# Designing a minibinder against NifZ

The site on the Vibrio nitrogen fixation protein NifZ poses a mixed chemical problem: its strands and neighbouring loops place hydrophobic side chains right beside charged ones. A binder has to cover the former without burying the latter unpaired.

Target sequence: MLINRPRFEPGHEVRVIRNIRNDGSFQDRDKGELLVTSGSIGIVRSYGDFLQSQRIYQVFIEAENKVVGVRESEVIDAALPWVPCLFRSQDKAKLTCSLTMFGKPLASKGDVIDVHRAYRNLDDGSVNYDVKFGEHIIRLEASRLTPVEA

Starting binder, 94 residues: DDDRRRRRPNEENFGKLQKEIDRLIDRIQELIKNAPGDQRRFLRQVLRVLVQEARSGKKKHRKVKKIIRNYRGKLSKKERKVLKAIKKALKKNQ

Co-folded model of the target and the binder:
């Protein structure tokens, strides 16, 4: 059986892409307390494989002076440009460009639309959003959306 | 909310040398907390390379020794003590 190589070797710098809260393992903190904010940089100390599909990195987060366990899917290479995820499900966002579908106008620049979900590409760090237009769901690059109250 | 639960660090290492190196890594992490700019950057570099070389199974640890040897900035007494301990521990591993 071939051993899957980790995305990151110990000593590599990574960036956490979501908030990490205390599940009770840190007894000096309240359960549910925010331990690591999305975008925080850390250093991989070690990793272990748990259950066949779950790799956990032990990452030193300098800002918190703590080592926290994170899933392989919860980190990206810290060298990648950081694109914050500005919107989540049910958020409103404003289009920065007009959209067409099969040559027909779908929406205009400046229209306020509903975000269905956000996606991050773990290889390049980019963020894309699924947005709803009636019964249609369309995936847009992060640059095509801006906050409504900019 | 897309927050995920976190895991405690792995608390068990079976080798005596591995435990000593892990303790030294912990001491560097504590030093980084209070270190000023240049010292902090240096200590972070030592941490990254020490972890990398200790986990790679390599015996020589040439990069971490070179980084420590070449640093010309100020160091506190605690920092000097930890760096000496690191060099001593790495000699035992040879």
């Amino acid at each position: 059986m071939l051993i899957n190589r980790p995305r990151f070797e110990p000593g590599h710098e990574v960036r956490v892409i979501r908030n990490i809260r205390n599940d009770g393992s840190f007894q000096d903190r309240d359960k549910g307390e925010l331990l690591v904010t999305s975008g925080s940089i850390g250093i991989v100390r070690s990793y272990g494989d748990f259950l066949q599909s779950q790799r956990i990195y032990q990452v030193f987060i300098e800002a918190e002076n703590k080592v926290v366990g994170v899933r392989e899917s919860e980190v990206i290479d810290a060298a990648l440009p950081w694109v914050p995820c500005l919107f989540r499900s049910q958020d409103k966002a404003k289009l920065t460009c007009s959209l067409t579908m099969f040559g027909k106008p779908l929406a205009s620049k400046g229209d306020v639309i509903d975000v269905h979900r956000a996606y991050r590409n773990l290889d390049d760090g980019s963020v894309n959003y699924d947005v709803k237009f009636g019964e249609h769901i369309i995936r847009l690059e992060a640059s095509r959306l801006t906050p409504v109250e900019a | 909310d897309d927050d995920r639960r976190r895991r405690r660090p792995n608390e068990e290492n079976f080798g005596k040398l591995q435990k000593e190196i892990d303790r030294l890594i912990d001491r560097i992490q504590e030093l980084i907390k209070n270190a000023p700019g240049d010292q902090r950057r240096f200590l972070r570099q030592v941490l990254r390379v020490l972890v990398q070389e200790a986990r790679s199974g390599k015996k020589k640890h040439r990069k971490v020794k070179k980084i420590i040897r070449n640093y010309r900035g100020k160091l506190s007494k605690k920092e000097r003590k930890v760096l000496k301990a690191i060099k001593k521990a790495l000699k035992k591993n040879q």

All structures and all verdicts on binding here come from computation, not measurement. Each step mutates the parent, the best binder so far, and is compared with it.

## Step 1: L47Q/R55Q

Both mutations lie in binder helix 3. Leu47 rests against target Ile43 and Phe60. Arg55 lies on target Pro10 and hydrogen-bonds to the backbone of target Arg45, close to its like charge.

Under L47Q/R55Q, interaction with the target is predicted to be strongly disfavoured. No reliable pose emerges. A polar amide probably suits the hydrophobic patch poorly, but the two mutations cannot be separated.

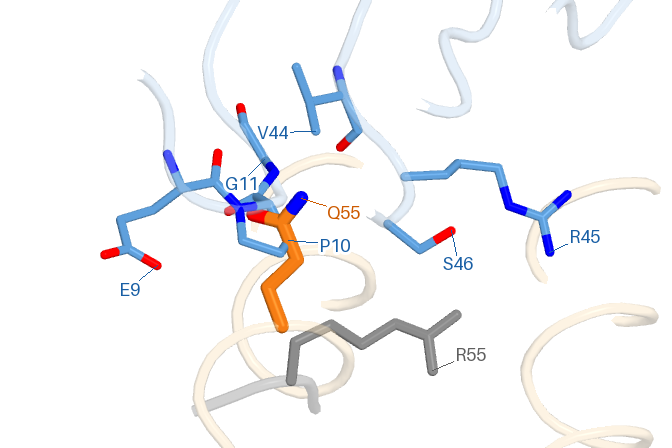
R55Q overlaid on the parent's pose near target Pro10 and Arg45, with the old side chain gray, the new one orange and target residues blue. Throughout, dashed lines are the polar contacts of just the one model drawn; only those that persist from model to model count as bonds in the text.

## Step 2: V51A

Val51, in helix 3, contacts target Pro10, Gly11 and Arg45.

If the binder is edited by V51A, it is expected to bind much less strongly. Its placement becomes uncertain, suggesting that alanine is too small to fill this space.

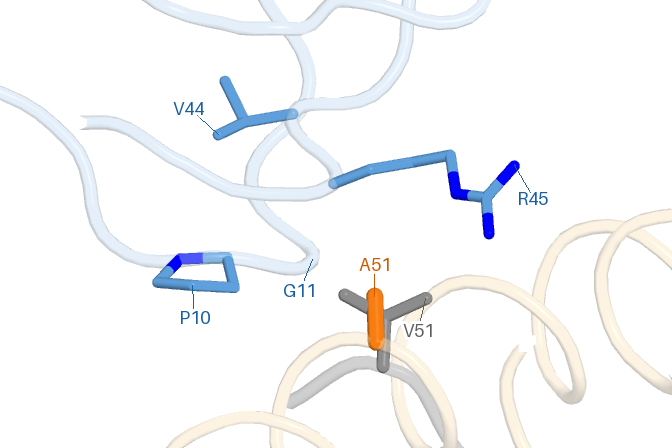
V51A with target Pro10, Gly11, Val44 and Arg45.

## Step 3: R4K/R5K/R55L

In the binder's N-terminal loop, Arg4 grazes target Arg21 and Arg5 sits near the like charge of target Arg71. Arg55 meets target Pro10 and the Arg45 backbone.

The R4K/R5K/R55L variant is predicted to lose affinity and has no dependable pose. The lysines conserve charge while leucine cannot hydrogen-bond, so position 55 is a plausible but unproven cause.

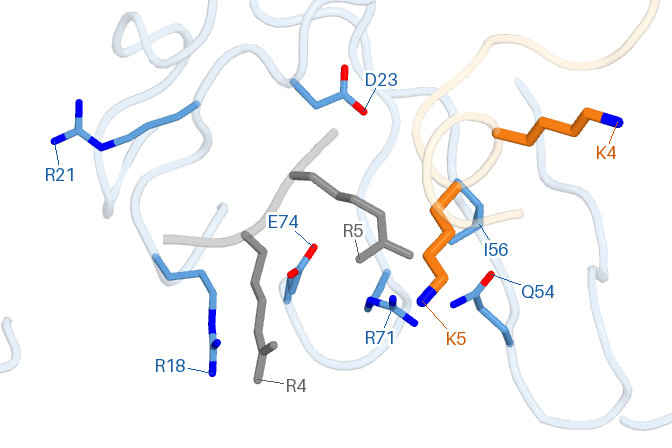
R4K/R5K overlaid on the parent's pose near target Arg21, Asp23 and Arg71.

## Step 4: R8L/I25A

Loop residue Arg8 touches target Ser25 and hydrogen-bonds to its backbone. Ile25, in helix 2, leans on target Arg45.

R8L/I25A appears to improve predicted binding and becomes the parent. Leu8 has no lasting contact, and Ala25 only brushes target Arg45. The pose shifts: binder Gln29 settles against that arginine, while binder Pro9 leaves target Val67. The smaller residue may let helix 2 seat better, though neither mutation is isolated.

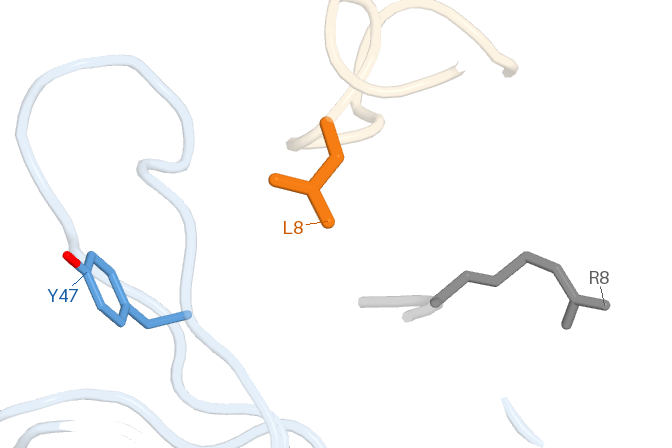
R8L near target Tyr47, with the old binder overlaid on the new pose.

## Step 5: Q29L

Gln29, in helix 2, hydrogen-bonds to target Arg45 and lies against both it and Phe60.

Under Q29L, the modelled interaction is strongly disfavoured. Leucine touches target Ile43, Arg45 and Phe60 in a different pose. The added hydrophobic contact apparently cannot replace a polar partner for the arginine.

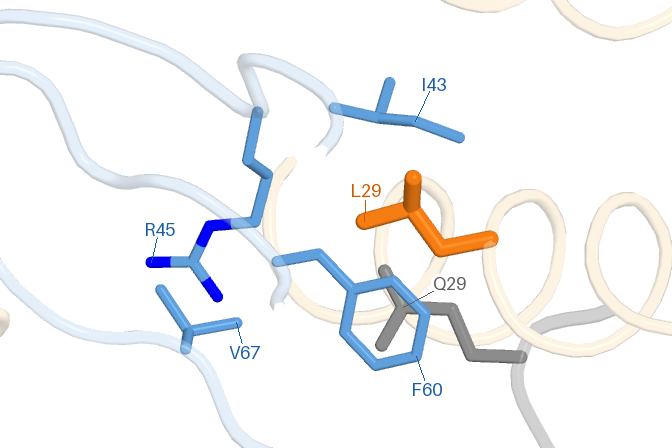
Q29L with target Ile43, Arg45, Phe60 and Val67.

## Step 6: Q29W

Tryptophan now replaces the same glutamine, which bridges target Arg45 and Phe60.

With Q29W, the binder is expected to bind far less strongly, and no trustworthy pose is found. Like leucine, tryptophan lacks a side-chain oxygen to accept the arginine's hydrogen bond, and its bulk may also crowd the site.

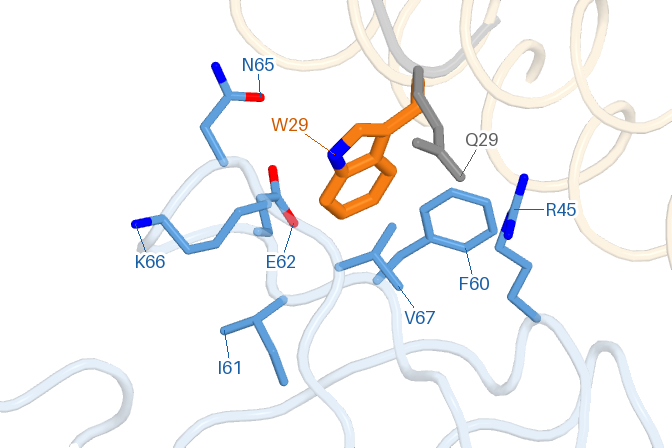
Q29W with target Arg45, Phe60, Glu62 and Asn65.

## Step 7: D22E/K33E

In helix 2, Asp22 makes only glancing contact with target Arg45, and Lys33 rests on target Asn65.

The D22E/K33E variant is predicted to lose much of its affinity. Glu22 gains a backbone hydrogen bond with target Arg45, and Glu33 hydrogen-bonds to target Asn65. However, the pose shifts and binder Arg48 loses its bond to the target Gly11 backbone. Negative charge near target Glu62 may outweigh the new bonds.

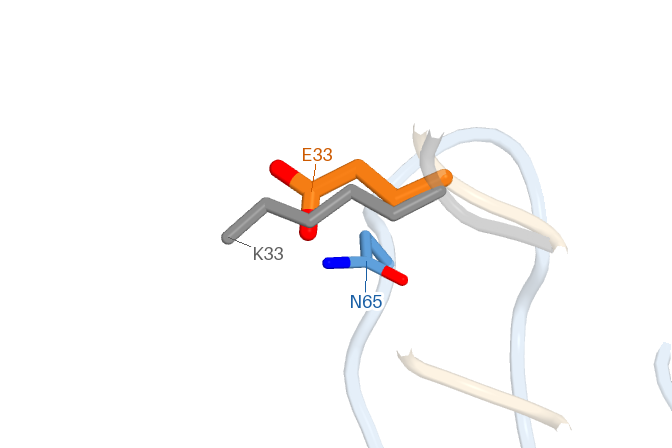
K33E with target Asn65.

## Step 8: K33E/R55Q

In this parent, Lys33 contacts target Asn65 and Arg55 contacts target Pro10.

K33E/R55Q appears to impair binding in the prediction. Gln55 retains the proline contact. Glu33 again bonds to target Asn65, the pose again shifts, and binder Arg48 again loses its hydrogen bond. The repetition casts suspicion on Glu33, although it is never tested alone.

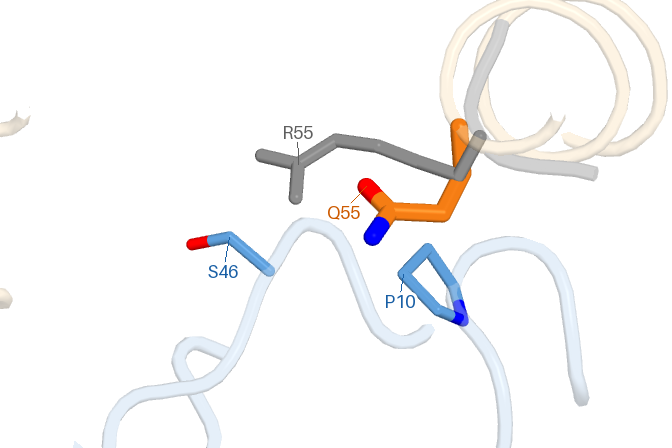
R55Q with target Pro10 and Ser46.

## Step 9: R7P/Q29E

Loop residue Arg7 has no persistent target contact, while Gln29 hydrogen-bonds to target Arg45 and touches Phe60.

Under R7P/Q29E, the interaction is computed to be disfavoured. Pro7 reaches target Phe50, and Glu29 forms a salt bridge with target Arg45 while staying against Phe60. These contacts do not explain the loss; proline may restrict the loop.

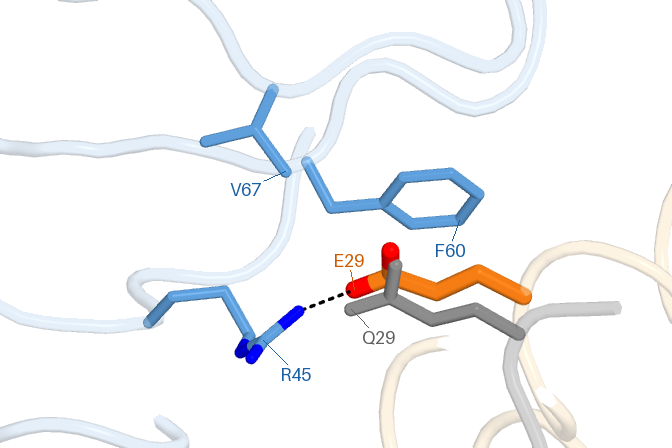
Q29E with target Arg45, Phe60 and Val67.

## Step 10: D2K/D3K/K33V

Asp2 and Asp3 in the loop have no stable target contacts, and Lys33 lies against target Asn65.

If edited by D2K/D3K/K33V, the binder is predicted to bind more strongly, so all three mutations carry forward. Lys2 stays free, Lys3 skims target Phe26 and Val67, and Val33 keeps the Asn65 contact. In the shifted pose, binder Ala25, Ile32 and Arg48 gain packing with target Arg45, Phe60 and Gly11 respectively, while binder Val51 leaves Gly11 and Arg45. Either the more positive loop or the compact valine could be responsible.

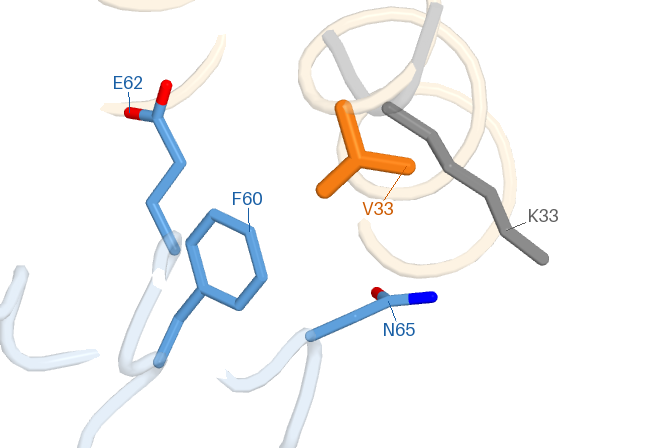
K33V with target Phe60, Glu62 and Asn65.

## Step 11: R7N/I32T

Arg7 now lightly touches target Phe50 and Gln58. Ile32, in helix 2, sits against target Phe60 and Glu62.

The R7N/I32T variant is expected to lose affinity. The pose shifts and Asn7 meets target Ser25 and Phe26, but Thr32 retains only Glu62. Uncovering target Phe60 is a likely cost, though Asn7 may contribute.

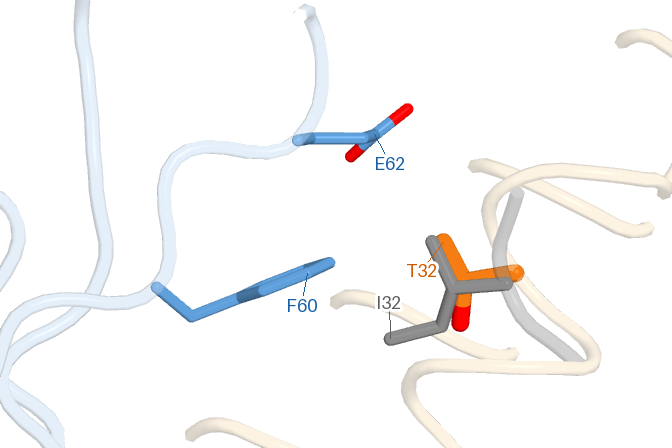
I32T with target Phe60 and Glu62.

## Step 12: R6Y

Loop residue Arg6 touches target Ile56 and Gly69, makes backbone-mediated hydrogen bonds with Gln58 and Gly69, and forms a salt bridge with Glu74 near the like charge of Arg71.

R6Y appears to improve modelled binding and gives the new parent. Tyr6 lies against target Phe50 and keeps the Gln58 bond. As the pose shifts, binder Lys3 gains a backbone hydrogen bond with target Asp23, and binder Arg4 reaches target Ile20, while binder Arg55 leaves target Tyr47. Aromatic packing and the reseated loop probably account for the gain.

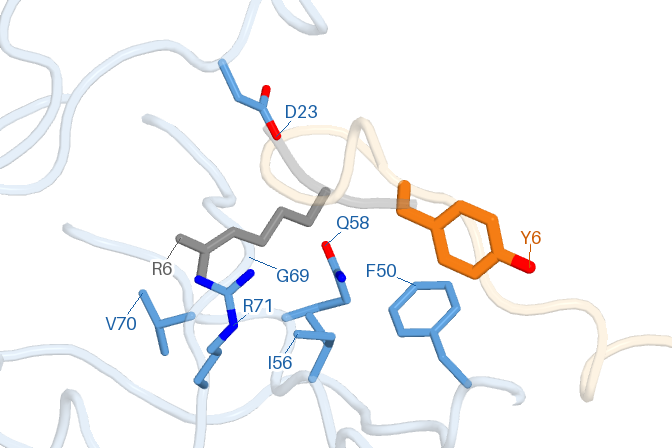
R6Y with target Phe50, Ile56, Gln58, Gly69 and Arg71.

## Step 13: R4S/F14R/Q29E

Arg4 now contacts target Ile20, Asp23 and Phe26, hydrogen-bonds with Asp23, Ser25 and Gly69, and pairs with Glu74 near Arg18 and Arg71. Phe14, in helix 1, makes no regular contact. Gln29 bonds to target Arg45.

Under R4S/F14R/Q29E, predicted binding is essentially unaffected, and the parent stays. Ser4 hydrogen-bonds to target Ser25 and pairs backbone to backbone with Val67 and Gly69. Arg14 remains uninvolved, and Glu29 forms a salt bridge with target Arg45. The shifted loop seems to trade old bonds for comparable ones, and glutamate looks tolerable at 29.

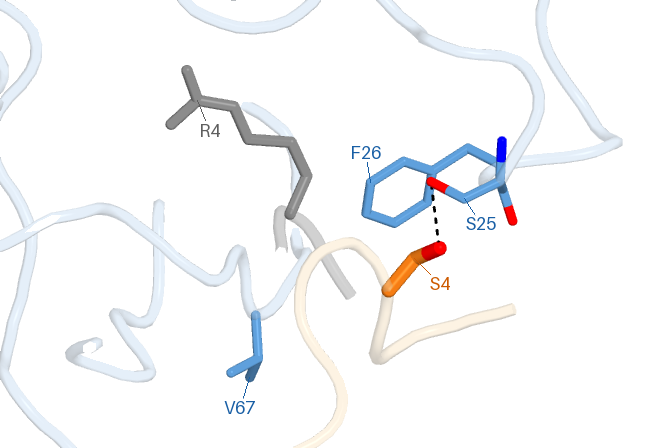
R4S near target Ser25, Phe26 and Val67, with the old binder overlaid on the new pose.

## Step 14: K3P/R4Y/V33A

Lys3 hydrogen-bonds with target Asp23 and Gln54 and lies across Phe50 and Ile56. Arg4 holds its network around target Ser25, Gly69 and Glu74. Val33 touches target Asn65.

With K3P/R4Y/V33A, the binder is expected to bind much less strongly. Pro3 and Ala33 hardly reach the target, and Tyr4 has just a backbone pairing with target Arg21. The pose shifts, pulling binder Arg5 off target Ser25 and Phe26, and binder Ile32 off Phe60. Contacts thin in both loop and helix, so no single mutation can be blamed.

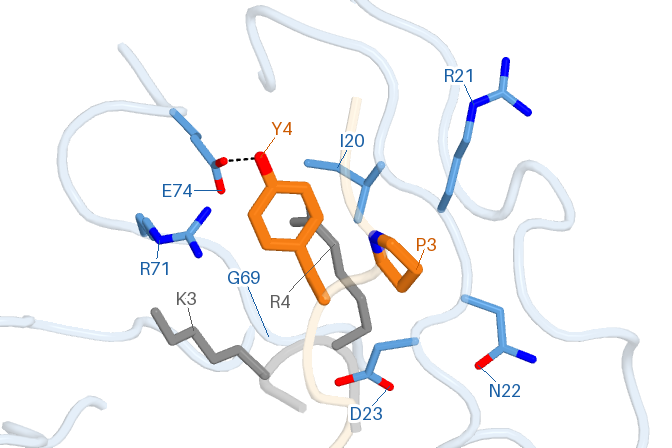
K3P/R4Y near target Arg21, Asp23 and Glu74, with the old binder overlaid on the new pose.

## Step 15: A25R/R48M/Q52E

Ala25 grazes target Arg45. In helix 3, Arg48 hydrogen-bonds to the target Gly11 backbone and contacts Glu13 and Ile43, while Gln52 brushes target Pro10.

The A25R/R48M/Q52E variant is predicted to lose affinity sharply and cannot be placed reliably. Arg25 may repel target Arg45, and methionine cannot supply the arginine's hydrogen bond, but their effects are not separated.

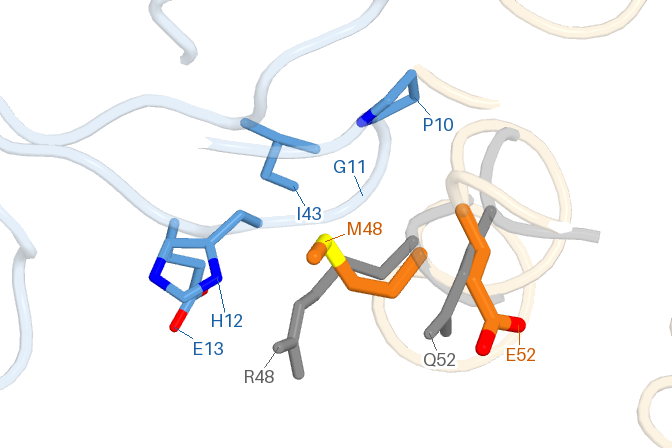
R48M/Q52E overlaid on the parent's pose near target Pro10, Gly11, Glu13 and Ile43.

## The best design

The step 12 design, D2K/D3K/R6Y/R8L/I25A/K33V, is best overall. It is predicted to bind far better than the start, with a confidently modelled interface.

Final sequence: DKKRRYRLPNEENFGKLQKEIDRLADRIQELIVNAPGDQRRFLRQVLRVLVQEARSGKKKHRKVKKIIRNYRGKLSKKERKVLKAIKKALKKNQ

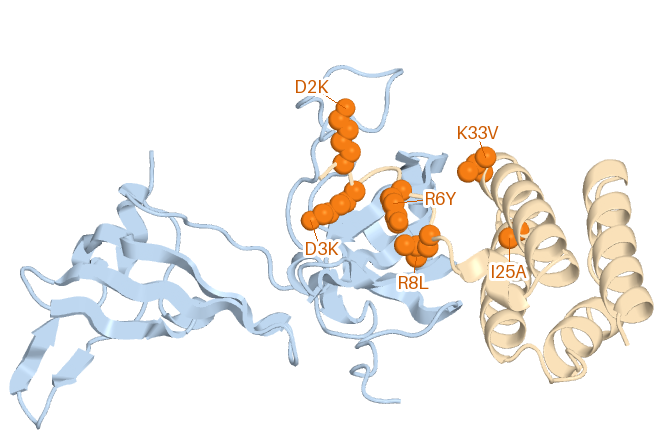
The final complex, with the target pale blue, the binder pale orange and side chains that differ from the start as orange spheres.

## What NifZ wants from a binder

The predictions favour polar partners for target Arg45: binder Asp26 and Gln29, with glutamate possibly tolerated at 29. They favour hydrophobic Ile32 and Leu47 over target Phe60, and Val51 against target Pro10. Around that core, the preferred design keeps binder Arg40 and Arg44 paired with target Glu62, Arg48 bonded to target Gly11, and Arg55 on Pro10. In the loop, aromatic Tyr6 suits target Phe50, while positions 3 to 5 supply backbone hydrogen bonds. Small Ala25 and compact Val33 are favoured only as parts of combined changes.

The clearest things to avoid are leucine or tryptophan at 29 and alanine at 51. Combined mutations also caution against polar residues at 32 or 47, glutamate at 33, arginine at 25, proline in the loop, and replacing Arg48 or Arg55.